# Designing a nanobody against phosphoribosylglycinamide formyltransferase

The target is bacterial phosphoribosylglycinamide formyltransferase: MSIRTDIKTILAENDMSITNLAKLMTEASGKYYSQSNISQKLMRGTLKFEEAKLIGTLLGYELKYIRTKSYLN

The starting nanobody, numbered sequentially along its chain, is: EVQLVESGGGLVQPGGSLTLSCAASGFTFSSYNMAWYRQAPGKKRELVAFISFLGDTIYMDSVKGRFTISRDNAKNSVYLQMNSLRAEDTAVYYCAAFDRSTQRFSWGQGTLVTVSS

Predicted complex (target, then binder):
Amino acid sequence: MSIRTDIKTILAENDMSITNLAKLMTEASGKYYSQSNISQKLMRGTLKFEEAKLIGTLLGYELKYIRTKSYLN
Amino acid sequence: EVQLVESGGGLVQPGGSLTLSCAASGFTFSSYNMAWYRQAPGKKRELVAFISFLGDTIYMDSVKGRFTISRDNAKNSVYLQMNSLRAEDTAVYYCAAFDRSTQRFSWGQGTLVTVSS
């Protein structure tokens, strides 16, 4: 499952528009974001990891690496 | 160390009003973005309102027009004025301080708001 799909899912779960998300990301980071910037990043798969973390943080999520089971023989 | 202490929660009737306060210490308050989040029983913590260090505000659609976030840098405080309260506003409300350099929130302990007849 891609990070793009996961981002769209949490946006829908929170009734968060991309327009409002762009405003939140701009205010939180100090970097300019627009609705079209974020839409293009999601479409093209160019969303940076730090951007995905920020989106998650603003919506009440956390991105984590979770250690998996070892399959060494 | 960042400390955030919420107050002003309580029981209120539908249609009523309530003002939440958050006293902040342990950081340069005027340089931080601030927010209110809430968590209803059995639900995820959700953003309610956000205010930048410059005073720009952003509201979730569910509260827009009913809630007002404000800050007073002289008092190191952020406020949430809640009007026209509804049963679905019942939740623990959390004050949150956003560090722009680390992009991480620090959280208060929460204050309970119950909207019930």
């Amino acid at each position: 499952m891609s990070i793009r799909t996961d981002i769209k899912t949490i946006l829908a779960e929170n009734d968060m528009s991309i327009t409002n998300l762009a405003k939140l990301m701009t205010e939180a980071s100090g970097k300019y974001y627009s609705q079209s910037n974020i839409s293009q990043k999601l479409m093209r798969g160019t969303l940076k990891f730090e951007e995905a973390k920020l989106i998650g943080t603003l919506l009440g999520y956390e991105l984590k690496y979770i250690r998996t089971k070892s399959y060494l023989n | 160390e960042v400390q955030l202490v919420e107050s002003g929660g309580g029981l209120v009737q539908p249609g009523g009003s309530l003002t939440l306060s958050c006293a902040a210490s342990g950081f340069t308050f005027s340089s931080y973005n601030m927010a209110w989040y809430r968590q209803a029983p059995g639900k995820k913590r959700e953003l309610v309102a956000f205010i930048s260090f410059l005073g720009d505000t952003i509201y979730m659609d569910s509260v827009k027009g009913r809630f007002t976030i404000s800050r007073d840098n002289a008092k190191n405080s952020v406020y949430l004025q809640m009007n026209s309260l509804r049963a679905e506003d019942t939740a623990v409300y959390y004050c949150a301080a956003f560090d722009r350099s680390t992009q991480r929130f620090s959280w208060g302990q929460g204050t309970l708001v119950t909207v019930s007849s």

All structures and binding outcomes here are computed predictions, not measurements.

1. The change Q103->G ranks worse than the starting design. Q103, in the nanobody's CDR3, rests against target L54, and glycine has no side chain to do that. The mutant cannot be placed reliably on the target, so lost packing and a floppier loop are only possible explanations.

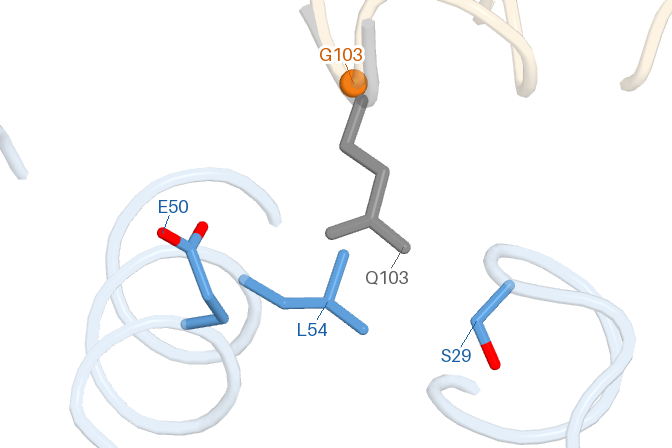
Q103->G, with the old side chain in gray, the new residue in orange, and target S29, E50 and L54 in blue. Only one of the repeated predictions is pictured each time, with dashes for its possible hydrogen bonds; the description keeps to bonds found in a majority of the models.

2. With R104->S/F105->Y, predicted affinity is lower than for the starting design. In CDR3, R104 has no stable contact, whereas F105 lies against target T57 and L58. That makes the added hydroxyl the likelier culprit, but the changes come together and there is no dependable model of the complex.

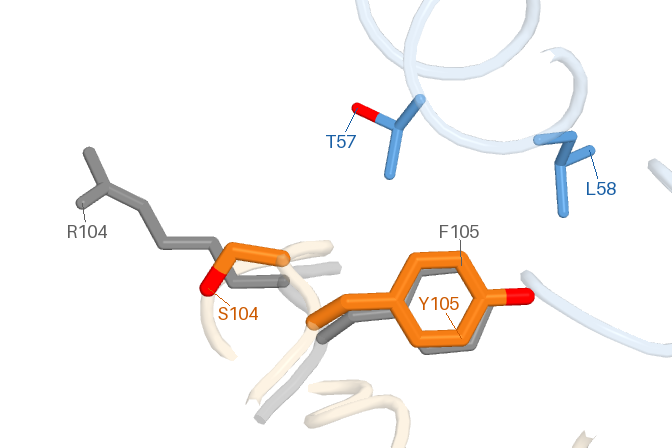
R104->S/F105->Y, shown with target T57 and L58.

3. The mutant N33->P/F50->V/I58->F ranks far worse than the start. Originally, N33 in CDR1 hydrogen-bonds to the backbone of target E27, while F50 and I58 in CDR2 together cover target K23, L24, E27 and A28. The new arrangement is uncertain. Removing a hydrogen-bond donor while reshaping two hydrophobic side chains could well spoil the fit to this helix.

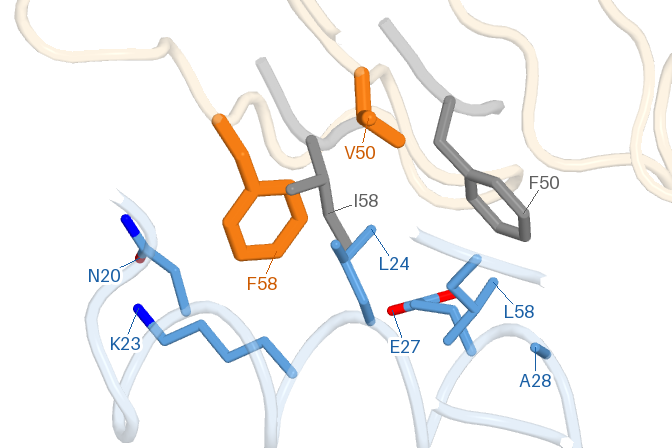
F50->V and I58->F beside target K23, L24, E27 and A28.

4. F50->I/S52->R/Q103->H is expected to be a much weaker binder than the start. It alters the F50 ring over target L24, the small S52 against target E27, and Q103 at target L54. Arginine might seem a natural partner for that glutamate, but no trustworthy pose emerges to show a pairing or to apportion the blame.

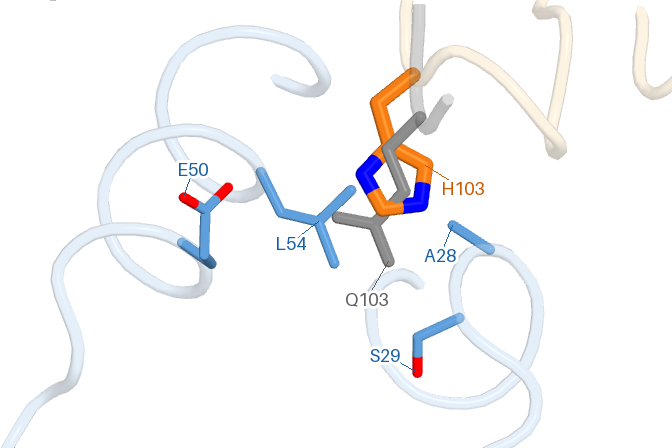
Q103->H with target A28, S29, E50 and L54.

5. N33->Q/F50->Y is inferior to the start by the score. Q33 keeps the hydrogen bond to the backbone of target E27, but Y50 no longer reaches target A28. Nearby, nanobody L47 loses target L24, and nanobody I58 trades target E27 for N20. These conservative changes seem to shift the packing at the expense of nonpolar contact.

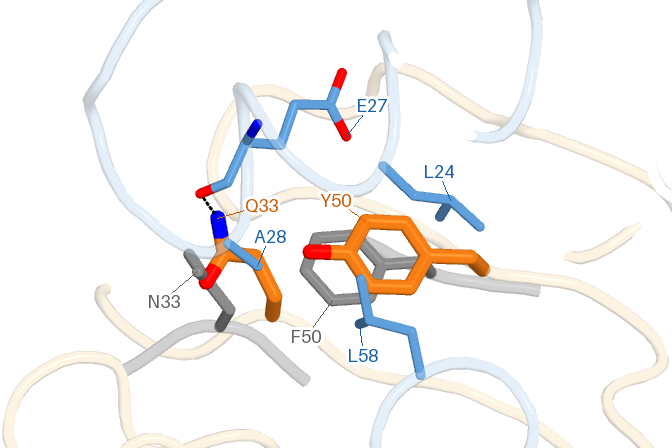
N33->Q/F50->Y near target L24, E27, A28 and L58.

6. F105->H is predicted to be harmful to the starting design. Histidine still touches target T57 but gives up target L58. The smaller, more polar ring is probably a poorer partner for leucine than phenylalanine is.

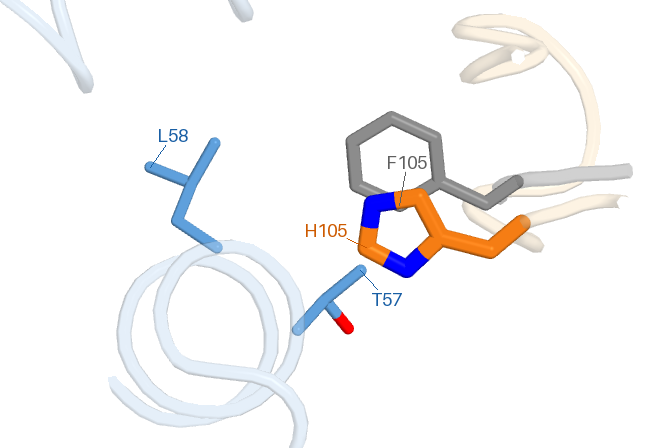
F105->H beside target T57 and L58.

7. For F50->R, predicted affinity is far lower than at the start. The phenyl ring lies across target L24, E27 and A28, and the arginine mutant yields no convincing complex. Despite the glutamate, this patch appears to want a hydrophobic cover, and burying a charge beside leucine and alanine would be costly.

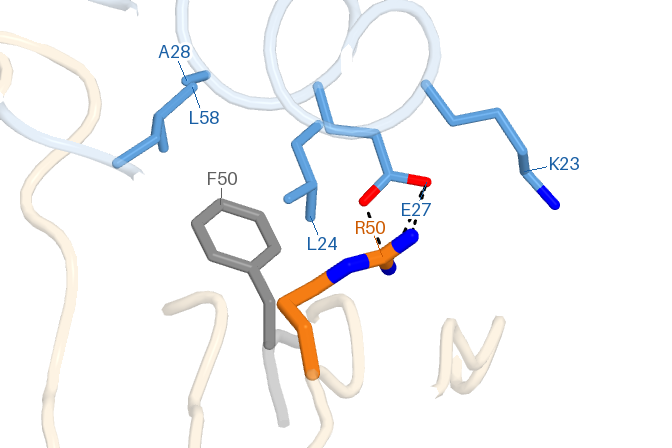
F50->R with target L24, E27, A28 and L58.

8. Q103->K ranks worse than the start. The side chain leaves target L54 for S29, while framework K44 picks up a contact with target Y61. Neither gain seems to make up for leaving the leucine, and the new lysine forms no salt bridge with target E50.

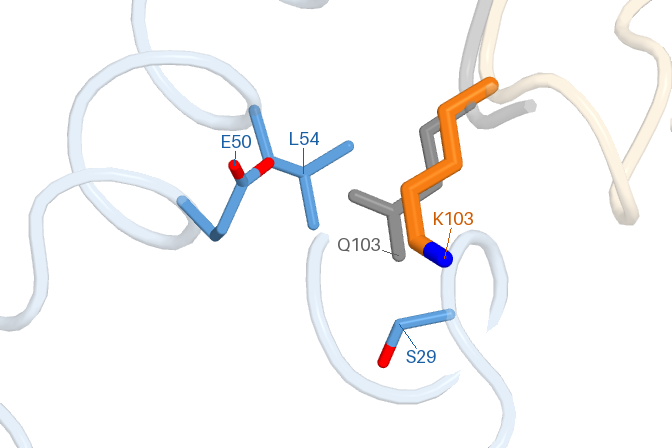
Q103->K among target S29, E50 and L54.

9. I58->D/F98->M is far inferior to the start by the score. Nanobody I58 normally sits on target K23, L24 and E27, and F98 in CDR3 spans target A28 and L54. The mutant's placement is unreliable, but a carboxylate near E27 and the loss of a rigid ring are both plausible costs.

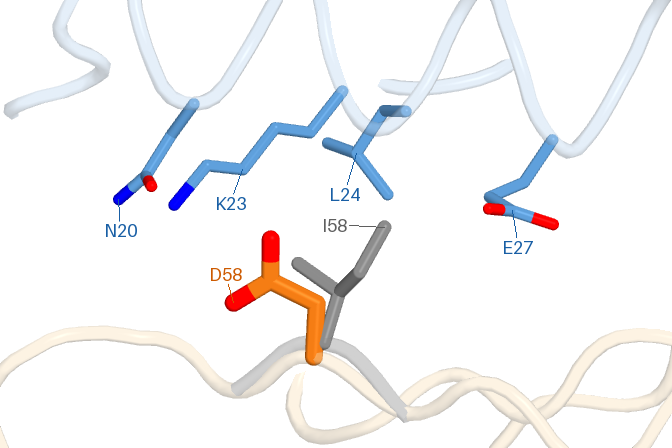
I58->D, overlaid on the earlier design's pose, with target N20, K23, L24 and E27.

10. With D56->N, predicted affinity is higher, and this mutant replaces the start as the best design so far. D56 in CDR2 holds a negative charge close to target E27. Asparagine has nearly the same shape and keeps the packing, but its neutral amide hydrogen-bonds to the glutamate. The gain most likely comes from turning a repulsion into an attraction.

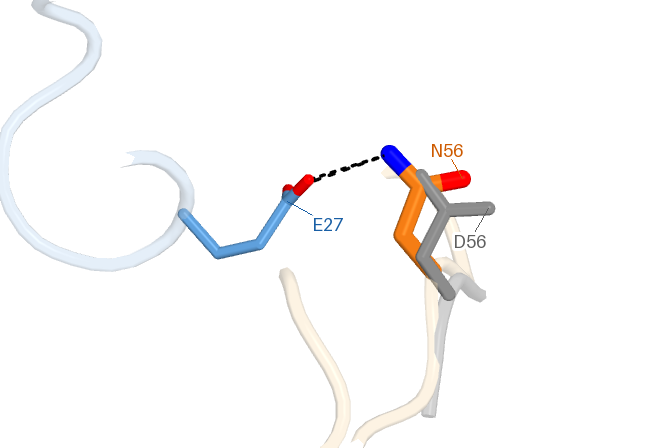
D56->N next to target E27.

11. Adding N33->S/T57->A/Q103->I ranks better still, and all three changes are carried forward. Where Q103 only grazes the target in the preceding design, I103 nestles against target E50, K53 and L54 and makes a backbone hydrogen bond to target T57. Nanobody T102 gains a backbone hydrogen bond to target K53, and F50 now reaches target L58. S33 gives up the bond to target E27, and nanobody position 57 has no lasting contact either way. Isoleucine seating the loop on the helix is the natural reading, though it is not tested alone.

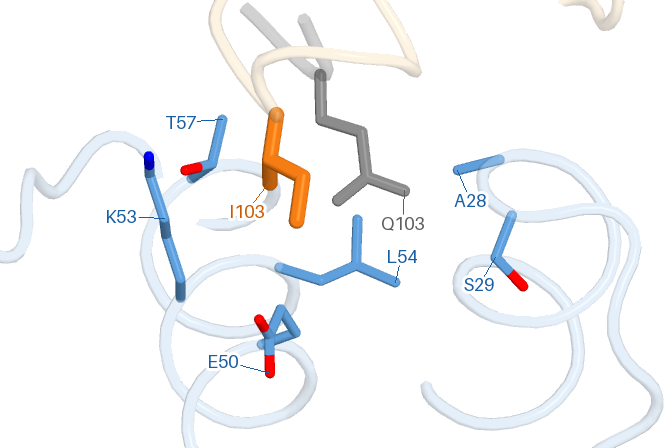
Q103->I with target E50, K53, L54 and T57.

12. N56->D/A57->T/I103->Q is expected to be a weaker binder than mutant 11. These reversions leave only S33 different from the start. D56 again puts its charge near target E27, Q103 retains only target L54, and the new contacts of nanobody F50 and T102 vanish. So S33 by itself does not account for the progress.

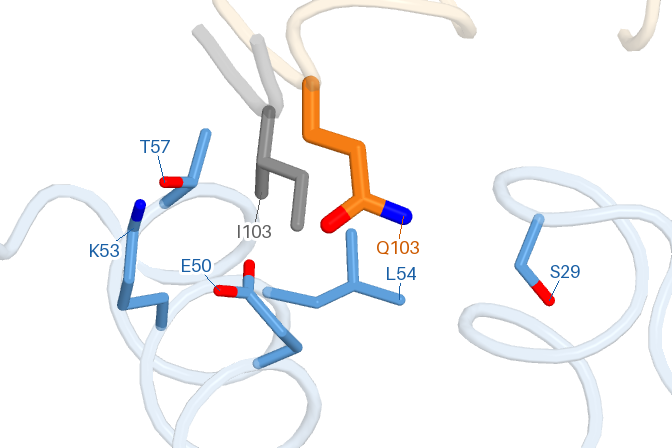
I103->Q beside target E50, K53, L54 and T57.

13. F50->Y on its own ranks worse than mutant 11. Tyrosine covers the same target residues, L24, E27, A28 and L58, and nanobody R100 even gains a hydrogen bond to the backbone of target A28. The contacts do not explain the loss; one possibility is the cost of taking a hydroxyl out of water.

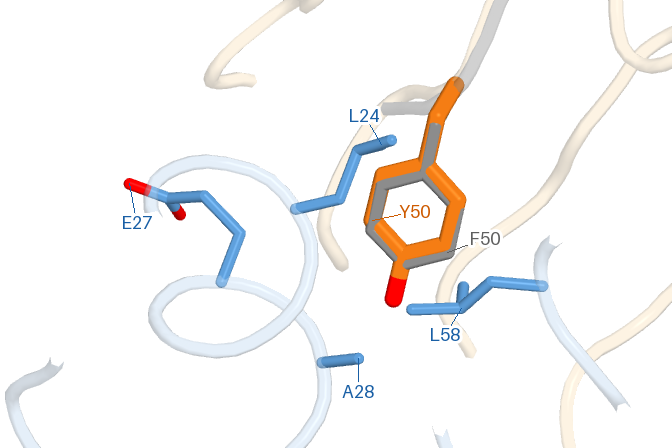
F50->Y against target L24, E27, A28 and L58.

14. F98->Y/I103->L is predicted to be very harmful to the best design so far. Both original residues touch target L54, with F98 also on target A28 and I103 on target E50 and K53. The mutant has no reliable pose. This region may be sensitive to an extra hydroxyl, to different branching, or to both.

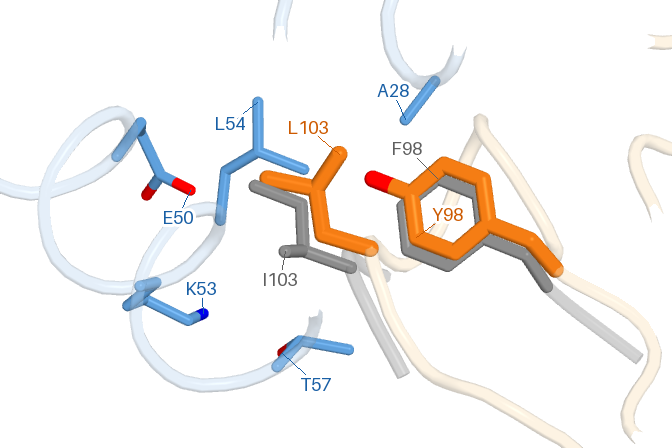
F98->Y/I103->L with target A28, E50, K53 and L54.

15. Predicted affinity for A57->P/F98->L/I103->Q is lower than for mutant 11. L98 keeps target A28 but loses L54. Q103 loses target E50, although it retains the other contacts of isoleucine and adds a hydrogen bond to the backbone of target L54. P57, like the alanine, makes no consistent contact. Thinner hydrophobic packing may outweigh the new bond, though proline could also strain CDR2.

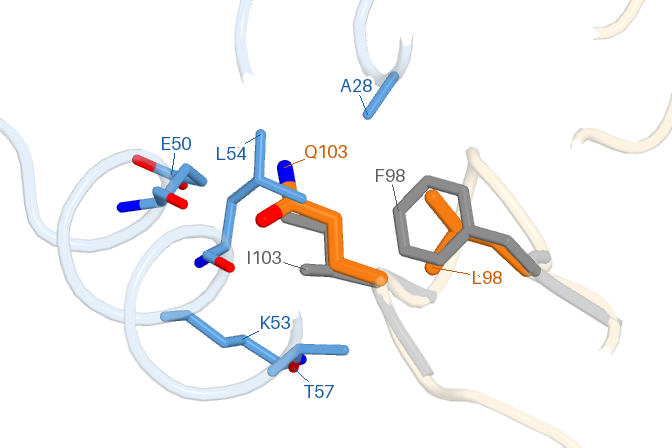
F98->L and I103->Q near target A28, E50, K53, L54 and T57.

16. I58->V/R104->S is superior to mutant 11 by the score and becomes the best design so far. V58 covers target K23, L24 and E27 just as isoleucine does. R104 only brushes target T57 and E62, and S104 only T57. The one new feature, framework K64 approaching target K23, looks unfavorable, so the contacts offer no clear reason for the gain.

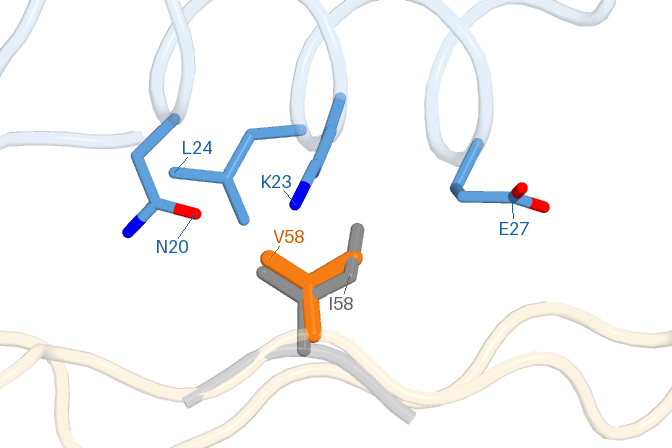
I58->V with target N20, K23, L24 and E27.

17. T102->N/F105->L ranks about level with mutant 16 and is not kept. N102 preserves the backbone hydrogen bond to target K53, which need not depend on the side chain. L105 keeps target T57 but loses L58, while nanobody Y37 and F98 gain packing against that leucine. This may compensate in a way not seen with histidine in mutant 6.

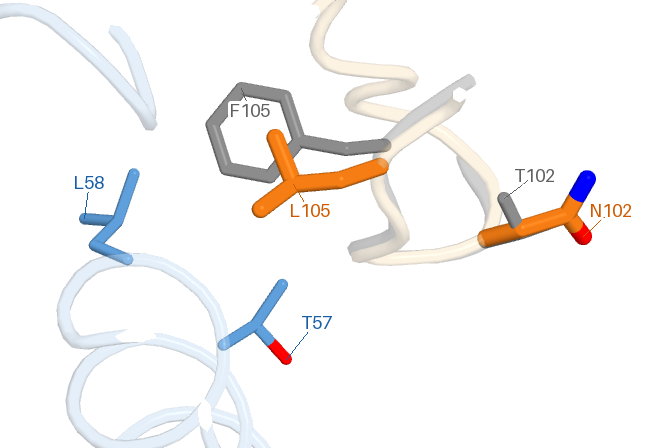
T102->N/F105->L, shown with target T57 and L58.

The best design overall is mutant 16, which carries N33->S/D56->N/T57->A/I58->V/Q103->I/R104->S. It ranks far better than the start, and its interface is predicted with moderate confidence.

Its sequence is: EVQLVESGGGLVQPGGSLTLSCAASGFTFSSYSMAWYRQAPGKKRELVAFISFLGNAVYMDSVKGRFTISRDNAKNSVYLQMNSLRAEDTAVYYCAAFDRSTISFSWGQGTLVTVSS

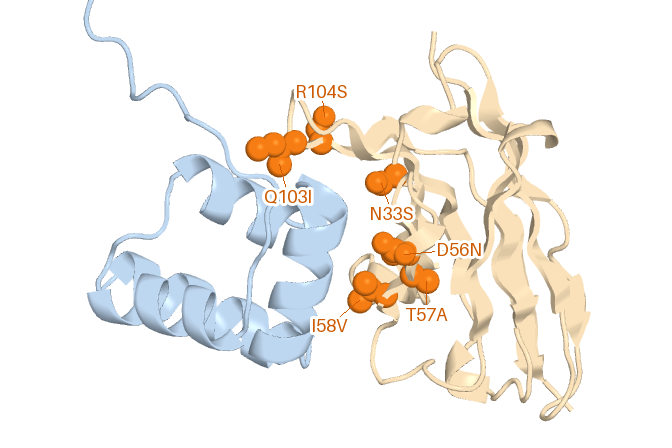
The final complex, with the target in pale blue, the nanobody in pale orange, and side chains that differ from the start as orange spheres.

The predictions favor a binder that lays hydrophobic side chains over the target's helical L24, A28, L54 and L58. On the nanobody, that means phenylalanine at 50, where even tyrosine ranks worse. It probably also means phenylalanine at 98 and isoleucine at 103, though the evidence there comes from combined changes. Valine or isoleucine suits position 58, and 105 appears to prefer a nonpolar residue, phenylalanine or perhaps leucine.

Around target E27, the models favor small, neutral hydrogen-bond donors, supplied by nanobody S52 and N56. Hydrogen bonds involving backbone also link nanobody Y37, Y59, T102 and I103 to target L58, N20, K53 and T57, respectively, and framework L47 and M60 add packing on target L24 and M16.

The predictions argue against an acidic residue beside target E27, arginine at nanobody position 50, glycine or lysine at 103, and histidine at 105. They also suggest caution with hydroxyls on the interface rings, since every mutant with tyrosine at 50, 98 or 105 ranks worse than its parent.